The target was a DinB-like domain-containing protein from the Terrabacteria group, possibly a single domain of it: MDALVTSLTQVLDLLHDDILAAVDPLKDEEVNWVHPPLSNTIGILLRHIAASERYWIGEVAGGRVMHRVRSTEFGRERLSKAPLVDDLRHAHTEVREVVQKLTGADLMAEIEVDLRGSRRRATRAWVVMYSMQHTGYHLGQIQLFKKMATSR

The starting design was an 81-residue minibinder: SYTDEEIIDVLEDYFAEAYDFDDDETALLRANLEMAFDYGADLSADEREDVIENPSNYLSLLFYDPDGDDDDFFLFGVPAQ

A model of the two together, with the target as the first chain:
């Protein structure tokens, strides 16, 4: 196993462990809590993380077709925690497998990516790291939202 | 006009007190605000002055998403209807 692949896998696993630990004590009410004037919830963020990782790691880095439909990530319906956590666990397994199938040479190879409408060249390693940074940022948002929801 | 750091200082102080954050939670709050600006969140000069008087109106900066800036239901400073 390439050392870079091992390190990326370890950071991915840590991020997912931290997300699951953060949401473990929450009830469905807290997962769906809306802080005015915002419209996003912890539940929406969980769904968004899973879809985003499938897209960036699974599709952009890994070449899998994920059929991402962004609007479905931010629907305002009430969400149940258990299916969300289950989907996140599945997304984790899927993207973990993608990373572990890449060689060090694959990770160092440059690909074209579209980042917010701007085409650029980046290594697959950069794409995986970008996805992990994005997940970590949303984990931070989940933890802040959790504090706000439970301190009321 | 106020710098990003000055805006972050004001928002950190306001939200940490409003929700009784401890030191670790306050550090997380600051890190998330810094990351939002690094991802391209921005405020006009008028909005930066408004943060000083009305920091509660800028909760959406805590939840900025760089990947969703074309999405109507993402939080980039737009108040809820």
């Amino acid at each position: 196993m390439d050392a870079l692949v091992t390190s990326l896998t370890q950071v991915l696993d840590l991020l997912h462990d931290d997300i699951l630990a953060a949401v473990d004590p929450l009830k469905d009410e807290e997962v769906n809590w809306v802080h005015p004037p915002l419209s996003n919830t912890i539940g929406i963020l969980l769904r968004h993380i899973a879809a985003s990782e499938r897209y960036w790691i699974g599709e952009v880095a890994g070449g899998r077709v994920m059929h991402r439909v962004r609007s479905t990530e931010f629907g305002r319906e009430r969400l149940s925690k258990a299916p969300l956590v289950d989907d996140l666990r599945h997304a984790h397994t899927e993207v973990r497998e993608v990373v572990q199938k890449l060689t060090g040479a694959d990770l160092m190879a440059e690909i074209e990516v579209d980042l917010r409408g701007s085409r650029r060249r980046a290594t697959r390693a950069w794409v995986v790291m970008y996805s992990m940074q994005h997940t970590g940022y949303h984990l931070g948002q989940i933890q802040l939202f959790k504090k706000m929801a439970t301190s009321r | 006009s106020y710098t990003d750091e000055e805006i972050i200082d004001v928002l950190e102080d306001y939200f940490a007190e409003a929700y009784d954050f401890d030191d670790d939670e306050t550090a997380l709050l600051r890190a998330n605000l810094e990351m939002a600006f690094d991802y391209g969140a921005d405020l006009s000069a008028d909005e930066r002055e408004d943060v000083i008087e009305n920091p509660s109106n800028y909760l959406s900066l805590l939840f900025y998403d760089p990947d969703g800036d074309d999405d109507d239901f993402f939080l980039f400073g737009v108040p809820a209807q």

Let us look at the site. The binder's second helix lay against a target helix carrying Gln133, Tyr137, Gly140, Leu144 and Lys147. Its fourth helix met the target's loop around His35 and Leu38, and the acidic loop that followed reached the target's His48, Arg70 and His134. All the structures and effects here are a structural model's predictions, plausible but never verified by measurement.

The first mutant, D67Y, was a poorer predicted binder than the starting design, our initial reference. The binder's Asp67 had hydrogen-bonded to the target's Trp56, Tyr130 and His134, and through its backbone to Arg70. Tyrosine instead lay along target Gln133, His134 and Tyr137, with hydrogen bonds to Gln133 and Tyr130. A compact carboxylate probably suited this polar cluster better than a bulky ring.

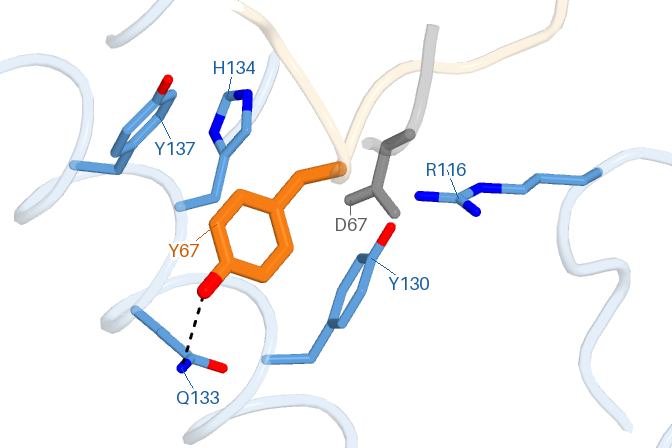
D67Y near target Tyr130, Gln133, His134 and Tyr137, with the old side chain in gray, the new one in orange and target residues in blue. Each close-up shows one of several predicted models, with close polar atoms joined by dashes; a bond that most other predictions lack is treated as absent in the text.

L29I left the ranking about where it was. In the binder's second helix, isoleucine rested on the target's Leu144 just as leucine had, so either shape seemed to serve this hydrophobic contact. The reference kept its leucine.

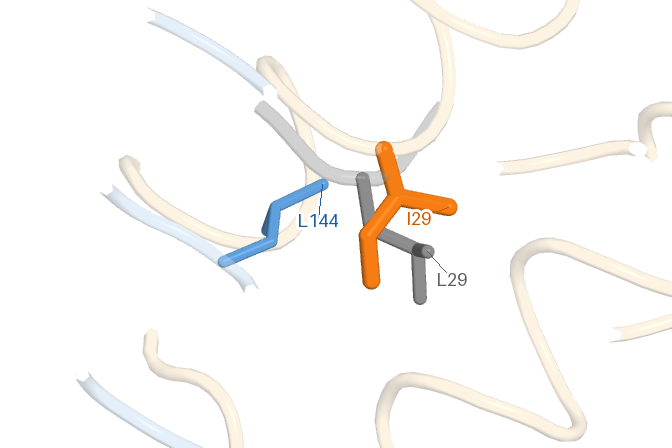
L29I beside the target's Leu144.

With Y19K+Y39F, the predicted effect was negative. Lysine in the binder's first helix preserved Tyr19's contacts with target His35 and Met148. Phenylalanine in the second helix stayed against target Gln133 and Tyr137 but, lacking a hydroxyl, gave up the hydrogen bond to Gln133. It added contact with Tyr130 and a backbone hydrogen bond to Arg116. Either change could have been responsible.

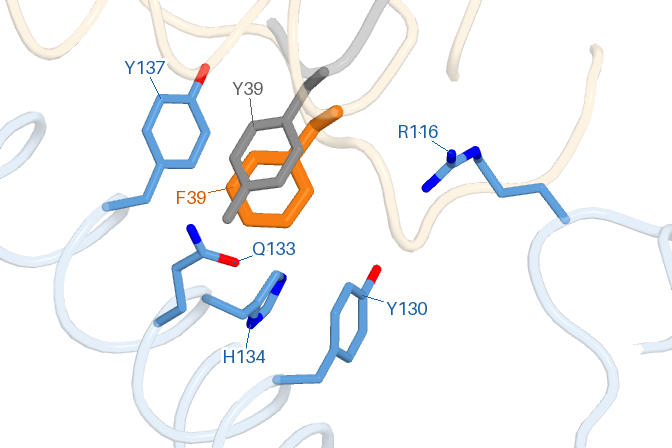
Y39F with target Arg116, Tyr130, Gln133, His134 and Tyr137.

A80R ranked higher and became the reference. Near the binder's C-terminus, Ala80 had touched the target's Pro37, whereas arginine found no lasting partner, and the contact between binder Phe74 and target Phe74 also disappeared. The contacts did not explain the gain.

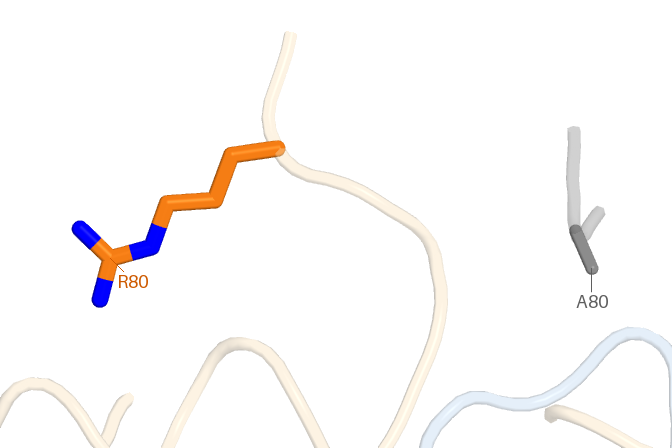
A80R, with no target residue near enough to draw.

F21L+L75P, built on that new reference, made little difference and was not kept. In the loop before the binder's second helix, leucine retained Phe21's contact with target Lys147 but no longer reached Leu144. Binder Leu75 had only grazed target Ser39 and Asn40, and proline made no consistent contact. Together, these small losses appeared tolerable.

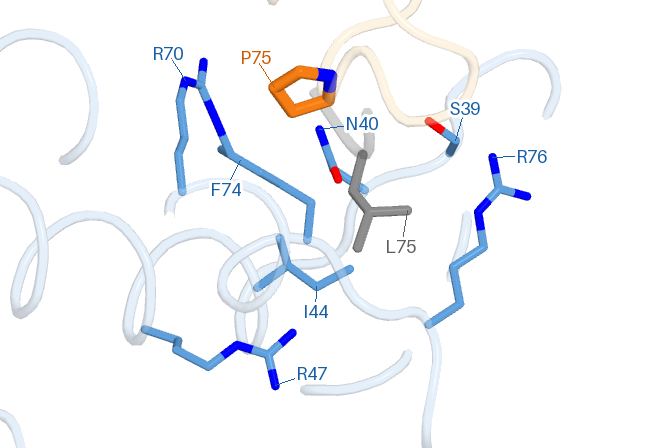
L75P amid target Ser39, Asn40, Arg47, Arg70 and Phe74.

E25K+L28E was predicted to bind far worse, and the binder could no longer be placed reliably. In its second helix, Glu25 had formed a salt bridge with target Lys147, while Leu28 had covered target Gly140, Gln143 and Leu144. Setting lysine against lysine and putting a carboxylate on a largely nonpolar patch were both plausible causes.

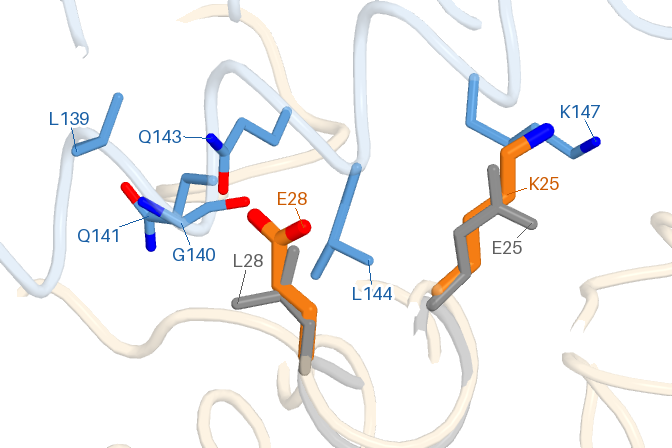
E25K+L28E laid onto the earlier pose, near target Gly140, Gln143, Leu144 and Lys147.

E25Q on its own ranked lower. Glutamine still lay against the target's Lys147, but the salt bridge was gone. Because glutamine is nearly the same size as glutamate, this suggested that the negative charge itself was useful here.

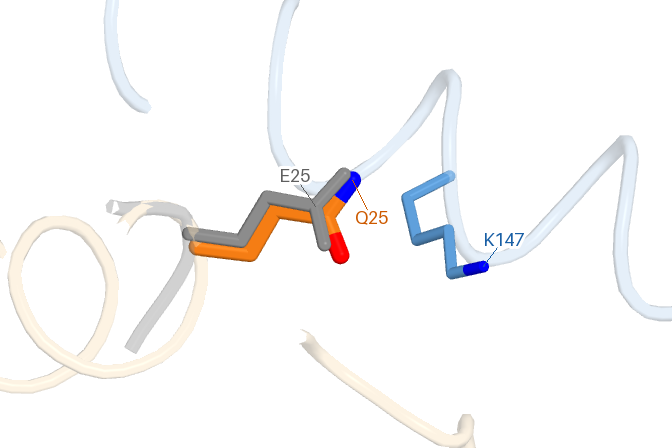
E25Q next to the target's Lys147.

The mutant D72Y+L75T was a poorer predicted binder. Both positions sat in the binder's long C-terminal loop. Asp72 had brushed the target's Arg70, and tyrosine settled against nothing, while threonine kept just a faint touch on target Asn40. Such marginal contacts offered no clear explanation.

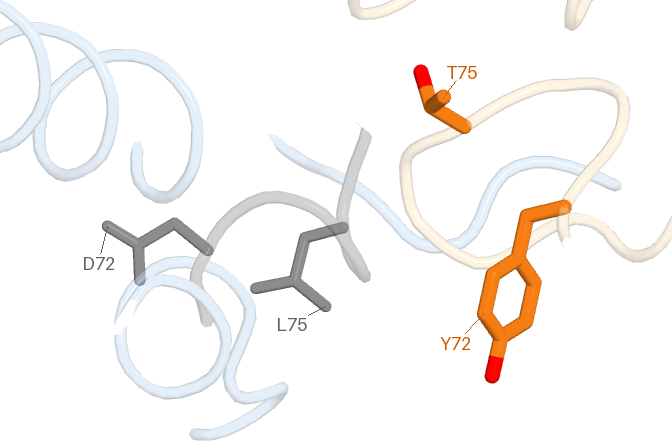
D72Y+L75T, with no target residue within drawing range.

Y39L+D71T also ranked lower. Leucine kept the contact that binder Tyr39 had made with target Tyr137, and loop position 71 had no regular partner before or after. Nearby, binder Met35 lost touch with target Gln133. The missing aromatic ring or the missing charge might have mattered, but this pair could not separate them.

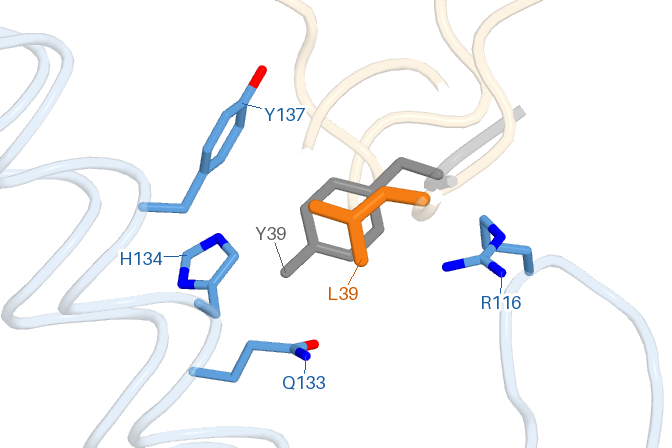
Y39L near target Arg116, Gln133, His134 and Tyr137.

For M35S, the predicted effect was strongly negative. Met35, in the binder's second helix, had stretched across the target's Gln133 and Tyr137, whereas serine reached only Tyr137. One turn away, binder Asn32 lost both its contact with that tyrosine and its hydrogen bond to the tyrosine's backbone. A long side chain at position 35 probably helped seat this part of the helix.

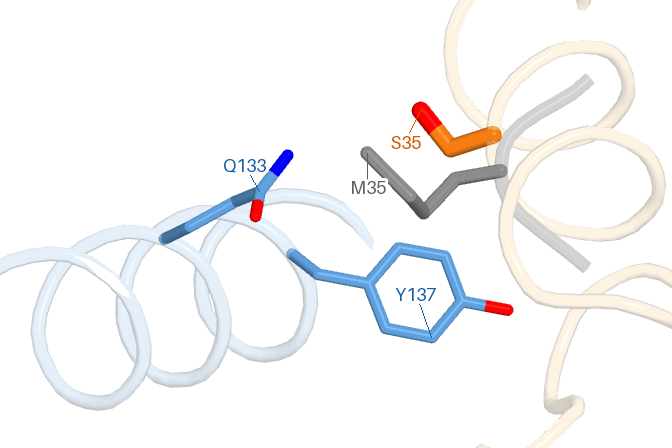
M35S facing target Gln133 and Tyr137.

Y19D was predicted to bind worse. Aspartate stayed in contact with the target's Met148 and gained a salt bridge to Arg152, but it lost the hydrogen bond that binder Tyr19 had made to target His35. The new charge pair apparently could not make up for the tyrosine. Recall that lysine here, in a double mutant, had also ranked lower despite keeping that bond, so the ring may have counted too.

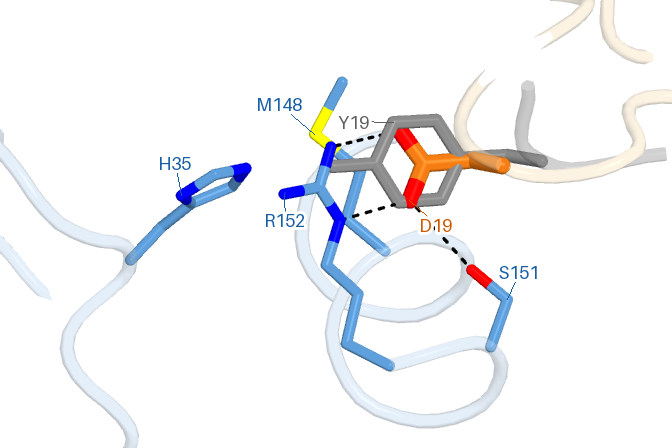
Y19D among target His35, Met148, Ser151 and Arg152.

L59A gave a poorer predicted binder. From the binder's fourth helix, Leu59 had nestled among the target's His35, Leu38 and Met148, and alanine touched only His35. Trimming the side chain to a methyl group likely left this hydrophobic corner underfilled.

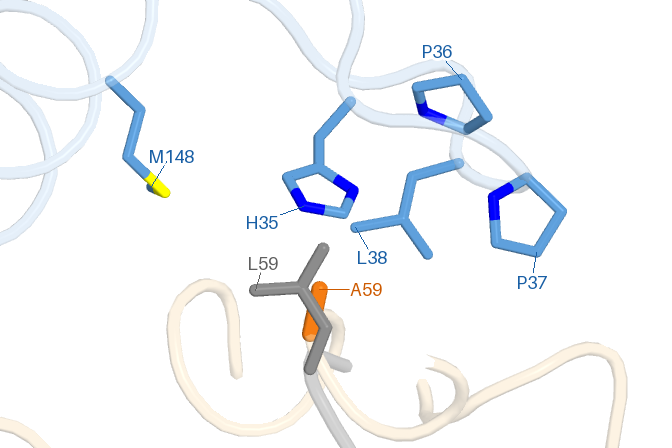
L59A near target His35, Pro37, Leu38 and Met148.

N32S ranked far lower. The binder's Asn32 had fitted against target Tyr137, Gly140 and Leu144 while hydrogen-bonding to the backbone of Tyr137. Serine lost that bond and made only glancing contact, and binder Leu29 came away from target Leu144. A glycine leaves a helix's backbone accessible, and asparagine seemed to have the length and polar tip to exploit the opening beside Gly140.

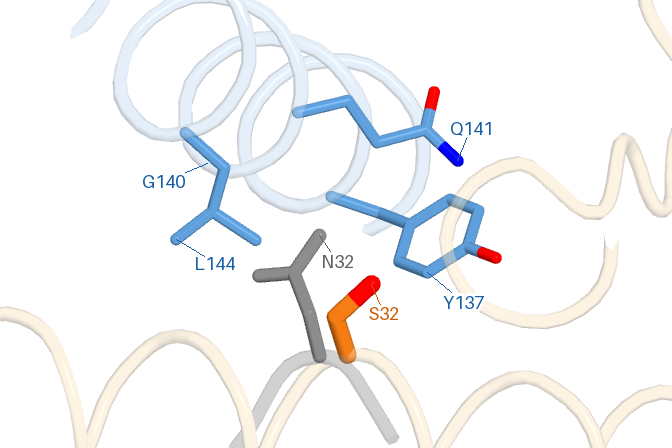
N32S opposite target Tyr137, Gly140, Gln141 and Leu144.

L28I+M35Q was a better predicted binder and became the reference, with Arg80 carried along. Isoleucine covered the same target residues as Leu28 had: Gly140, Gln143 and Leu144. Glutamine kept Met35's contact with target Tyr137 and now hydrogen-bonded to Gln133. Unlike serine, it offered a polar group with roughly methionine's reach. That was an attractive explanation, but neither change was tried alone, so the credit belonged to the pair.

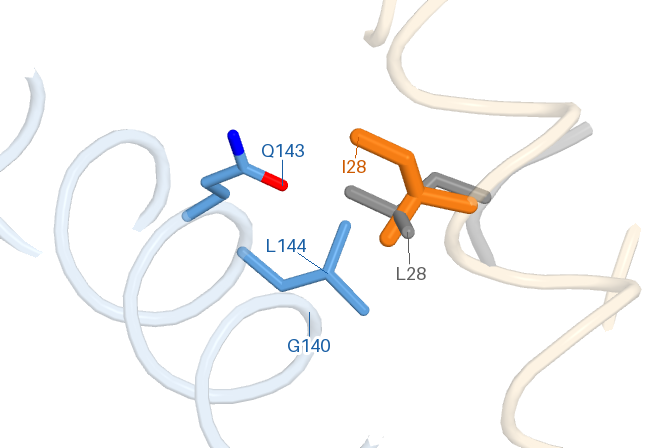
L28I against target Gly140, Gln143 and Leu144.

Against this reference, L59G+Y64F ranked lower. Glycine gave up binder Leu59's contacts with target His35 and Leu38, and binder Phe63 moved off target Leu38 and Gln141 toward His35 and Ser39. Phenylalanine at loop position 64 preserved the backbone hydrogen bonds to target Tyr137 and Gln141. Given the alanine result, position 59 was the likelier cause, although the lost hydroxyl could not be ruled out.

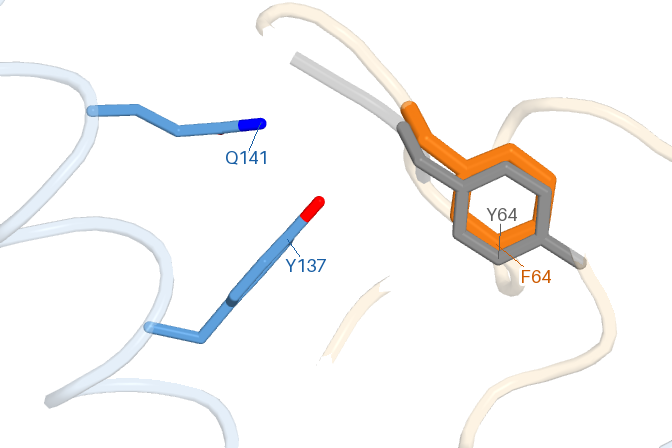
Y64F beside target Tyr137 and Gln141.

Y64P was predicted to bind worse, and the pose shifted. The backbone hydrogen bonds from binder position 64 to target Tyr137 and Gln141 gave way to light contact, and binder Asp67 lost its backbone bond to target Arg70. Proline has no amide hydrogen and restricts the chain, so it probably disrupted a loop shape that those bonds required.

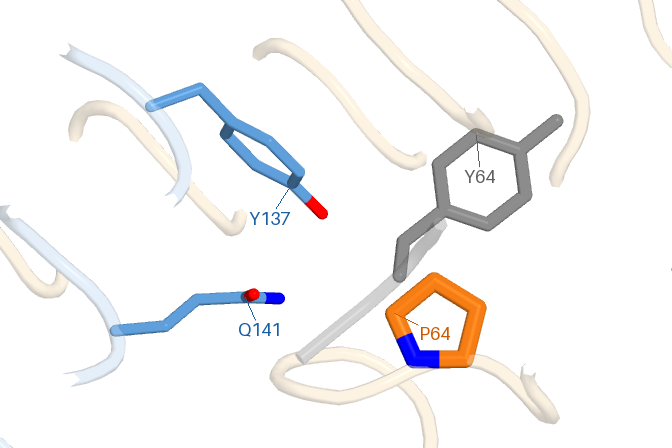
Y64P with target Tyr137 and Gln141.

F73H had essentially no predicted effect and was not adopted. Neither ring at this position in the binder's long loop engaged the target consistently, which fitted the neutral result.

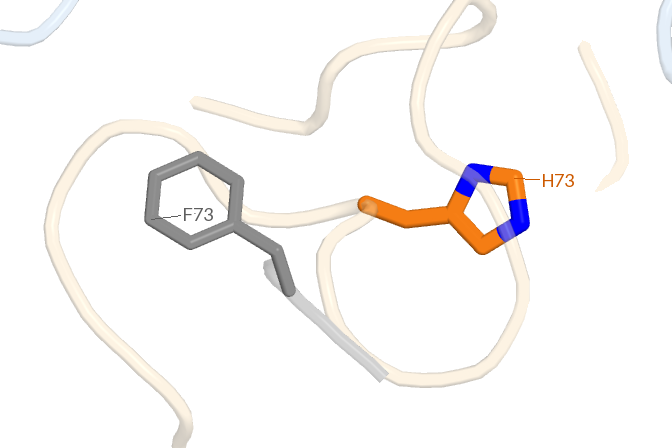
F73H, with no target residue close enough to show.

N32F+L59D was a far poorer predicted binder, with a shifted pose. Phenylalanine touched target Tyr137, Gly140, Gln141 and Leu144 but could not make Asn32's hydrogen bond, and binder Gln35 lost its own bond to target Gln133. Aspartate at position 59 hydrogen-bonded to target His35 but let go of Leu38. The ring may have been too bulky and the carboxylate too polar, though their shares of the loss were unknown.

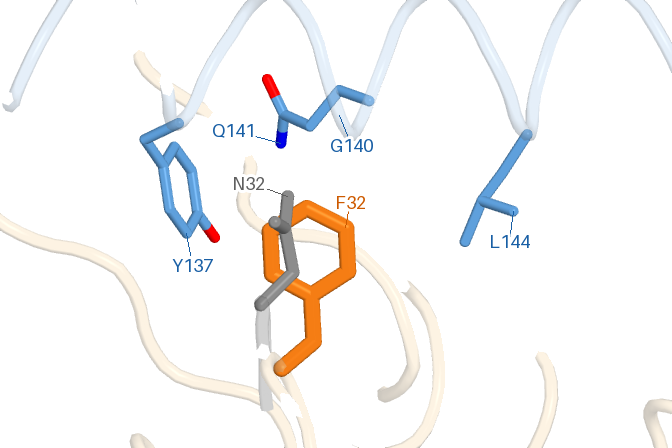
N32F against target Tyr137, Gly140, Gln141 and Leu144.

For P66A, the predicted effect was negative. The binder's Pro66 had leaned on the target's His134, and alanine traded that contact for a backbone hydrogen bond to target Asn40. Proline's ring likely supplied both a contact surface and stiffness to the loop just ahead of Asp67.

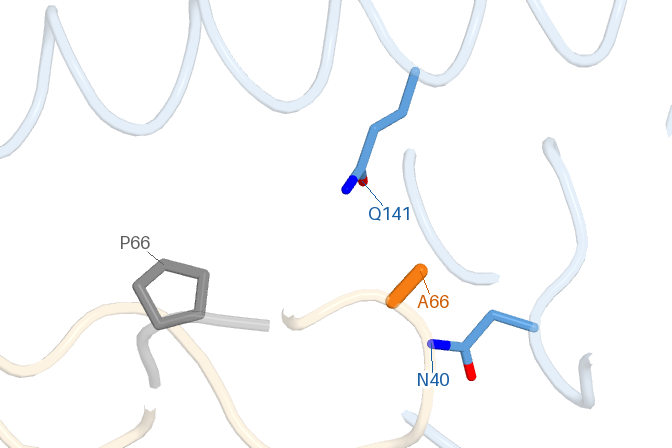
P66A near target Asn40 and Gln141.

The best design overall therefore carried L28I+M35Q+A80R. It ranked far higher than the start, with a confidently predicted interface, and its sequence was: SYTDEEIIDVLEDYFAEAYDFDDDETAILRANLEQAFDYGADLSADEREDVIENPSNYLSLLFYDPDGDDDDFFLFGVPRQ

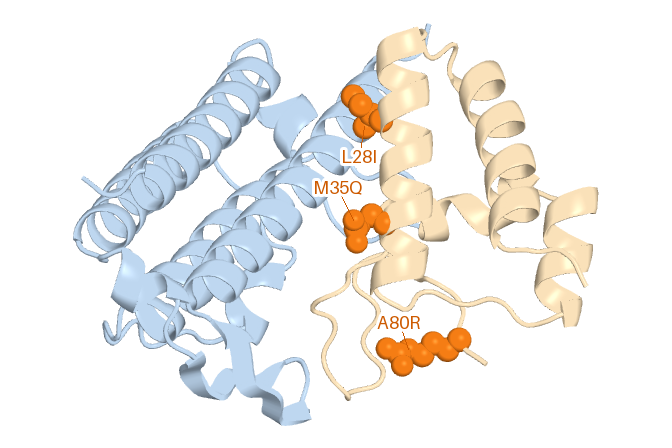
The whole final complex, with the target in pale blue, the binder in pale orange and the side chains that differ from the start as orange spheres.

So what did this target want? The predictions favored a binder helix closely fitted to the target's surface from Gln133 to Lys147. On that helix, they favored an acid at position 25 facing Lys147, aliphatic side chains at 28 and 29 over Leu144, asparagine at 32 to reach the backbone of Tyr137, and a long side chain at 35. Glutamine there, paired with isoleucine at 28, did best. Tyrosine at 39 remained the preferred choice, though it was only replaced in double mutants.

Around the target's His35, Leu38 and Met148, the predictions favored tyrosine at binder position 19 and leucine at 59, with Phe63 alongside in the modelled interface. In the binder's loop, they favored a backbone at 64 able to hydrogen-bond to target Tyr137 and Gln141, then proline at 66 and aspartate at 67 by target His134. Arginine at 80 was favored for reasons the contacts did not reveal, and position 73 accepted histidine.

They disfavored shrinking binder positions 32, 35 or 59, removing the charge at 25, and placing proline at 64 or tyrosine at 67. Mutants with an acid at 28 or 59, or a ring at 32, were also predicted to bind far worse, although each carried a second change.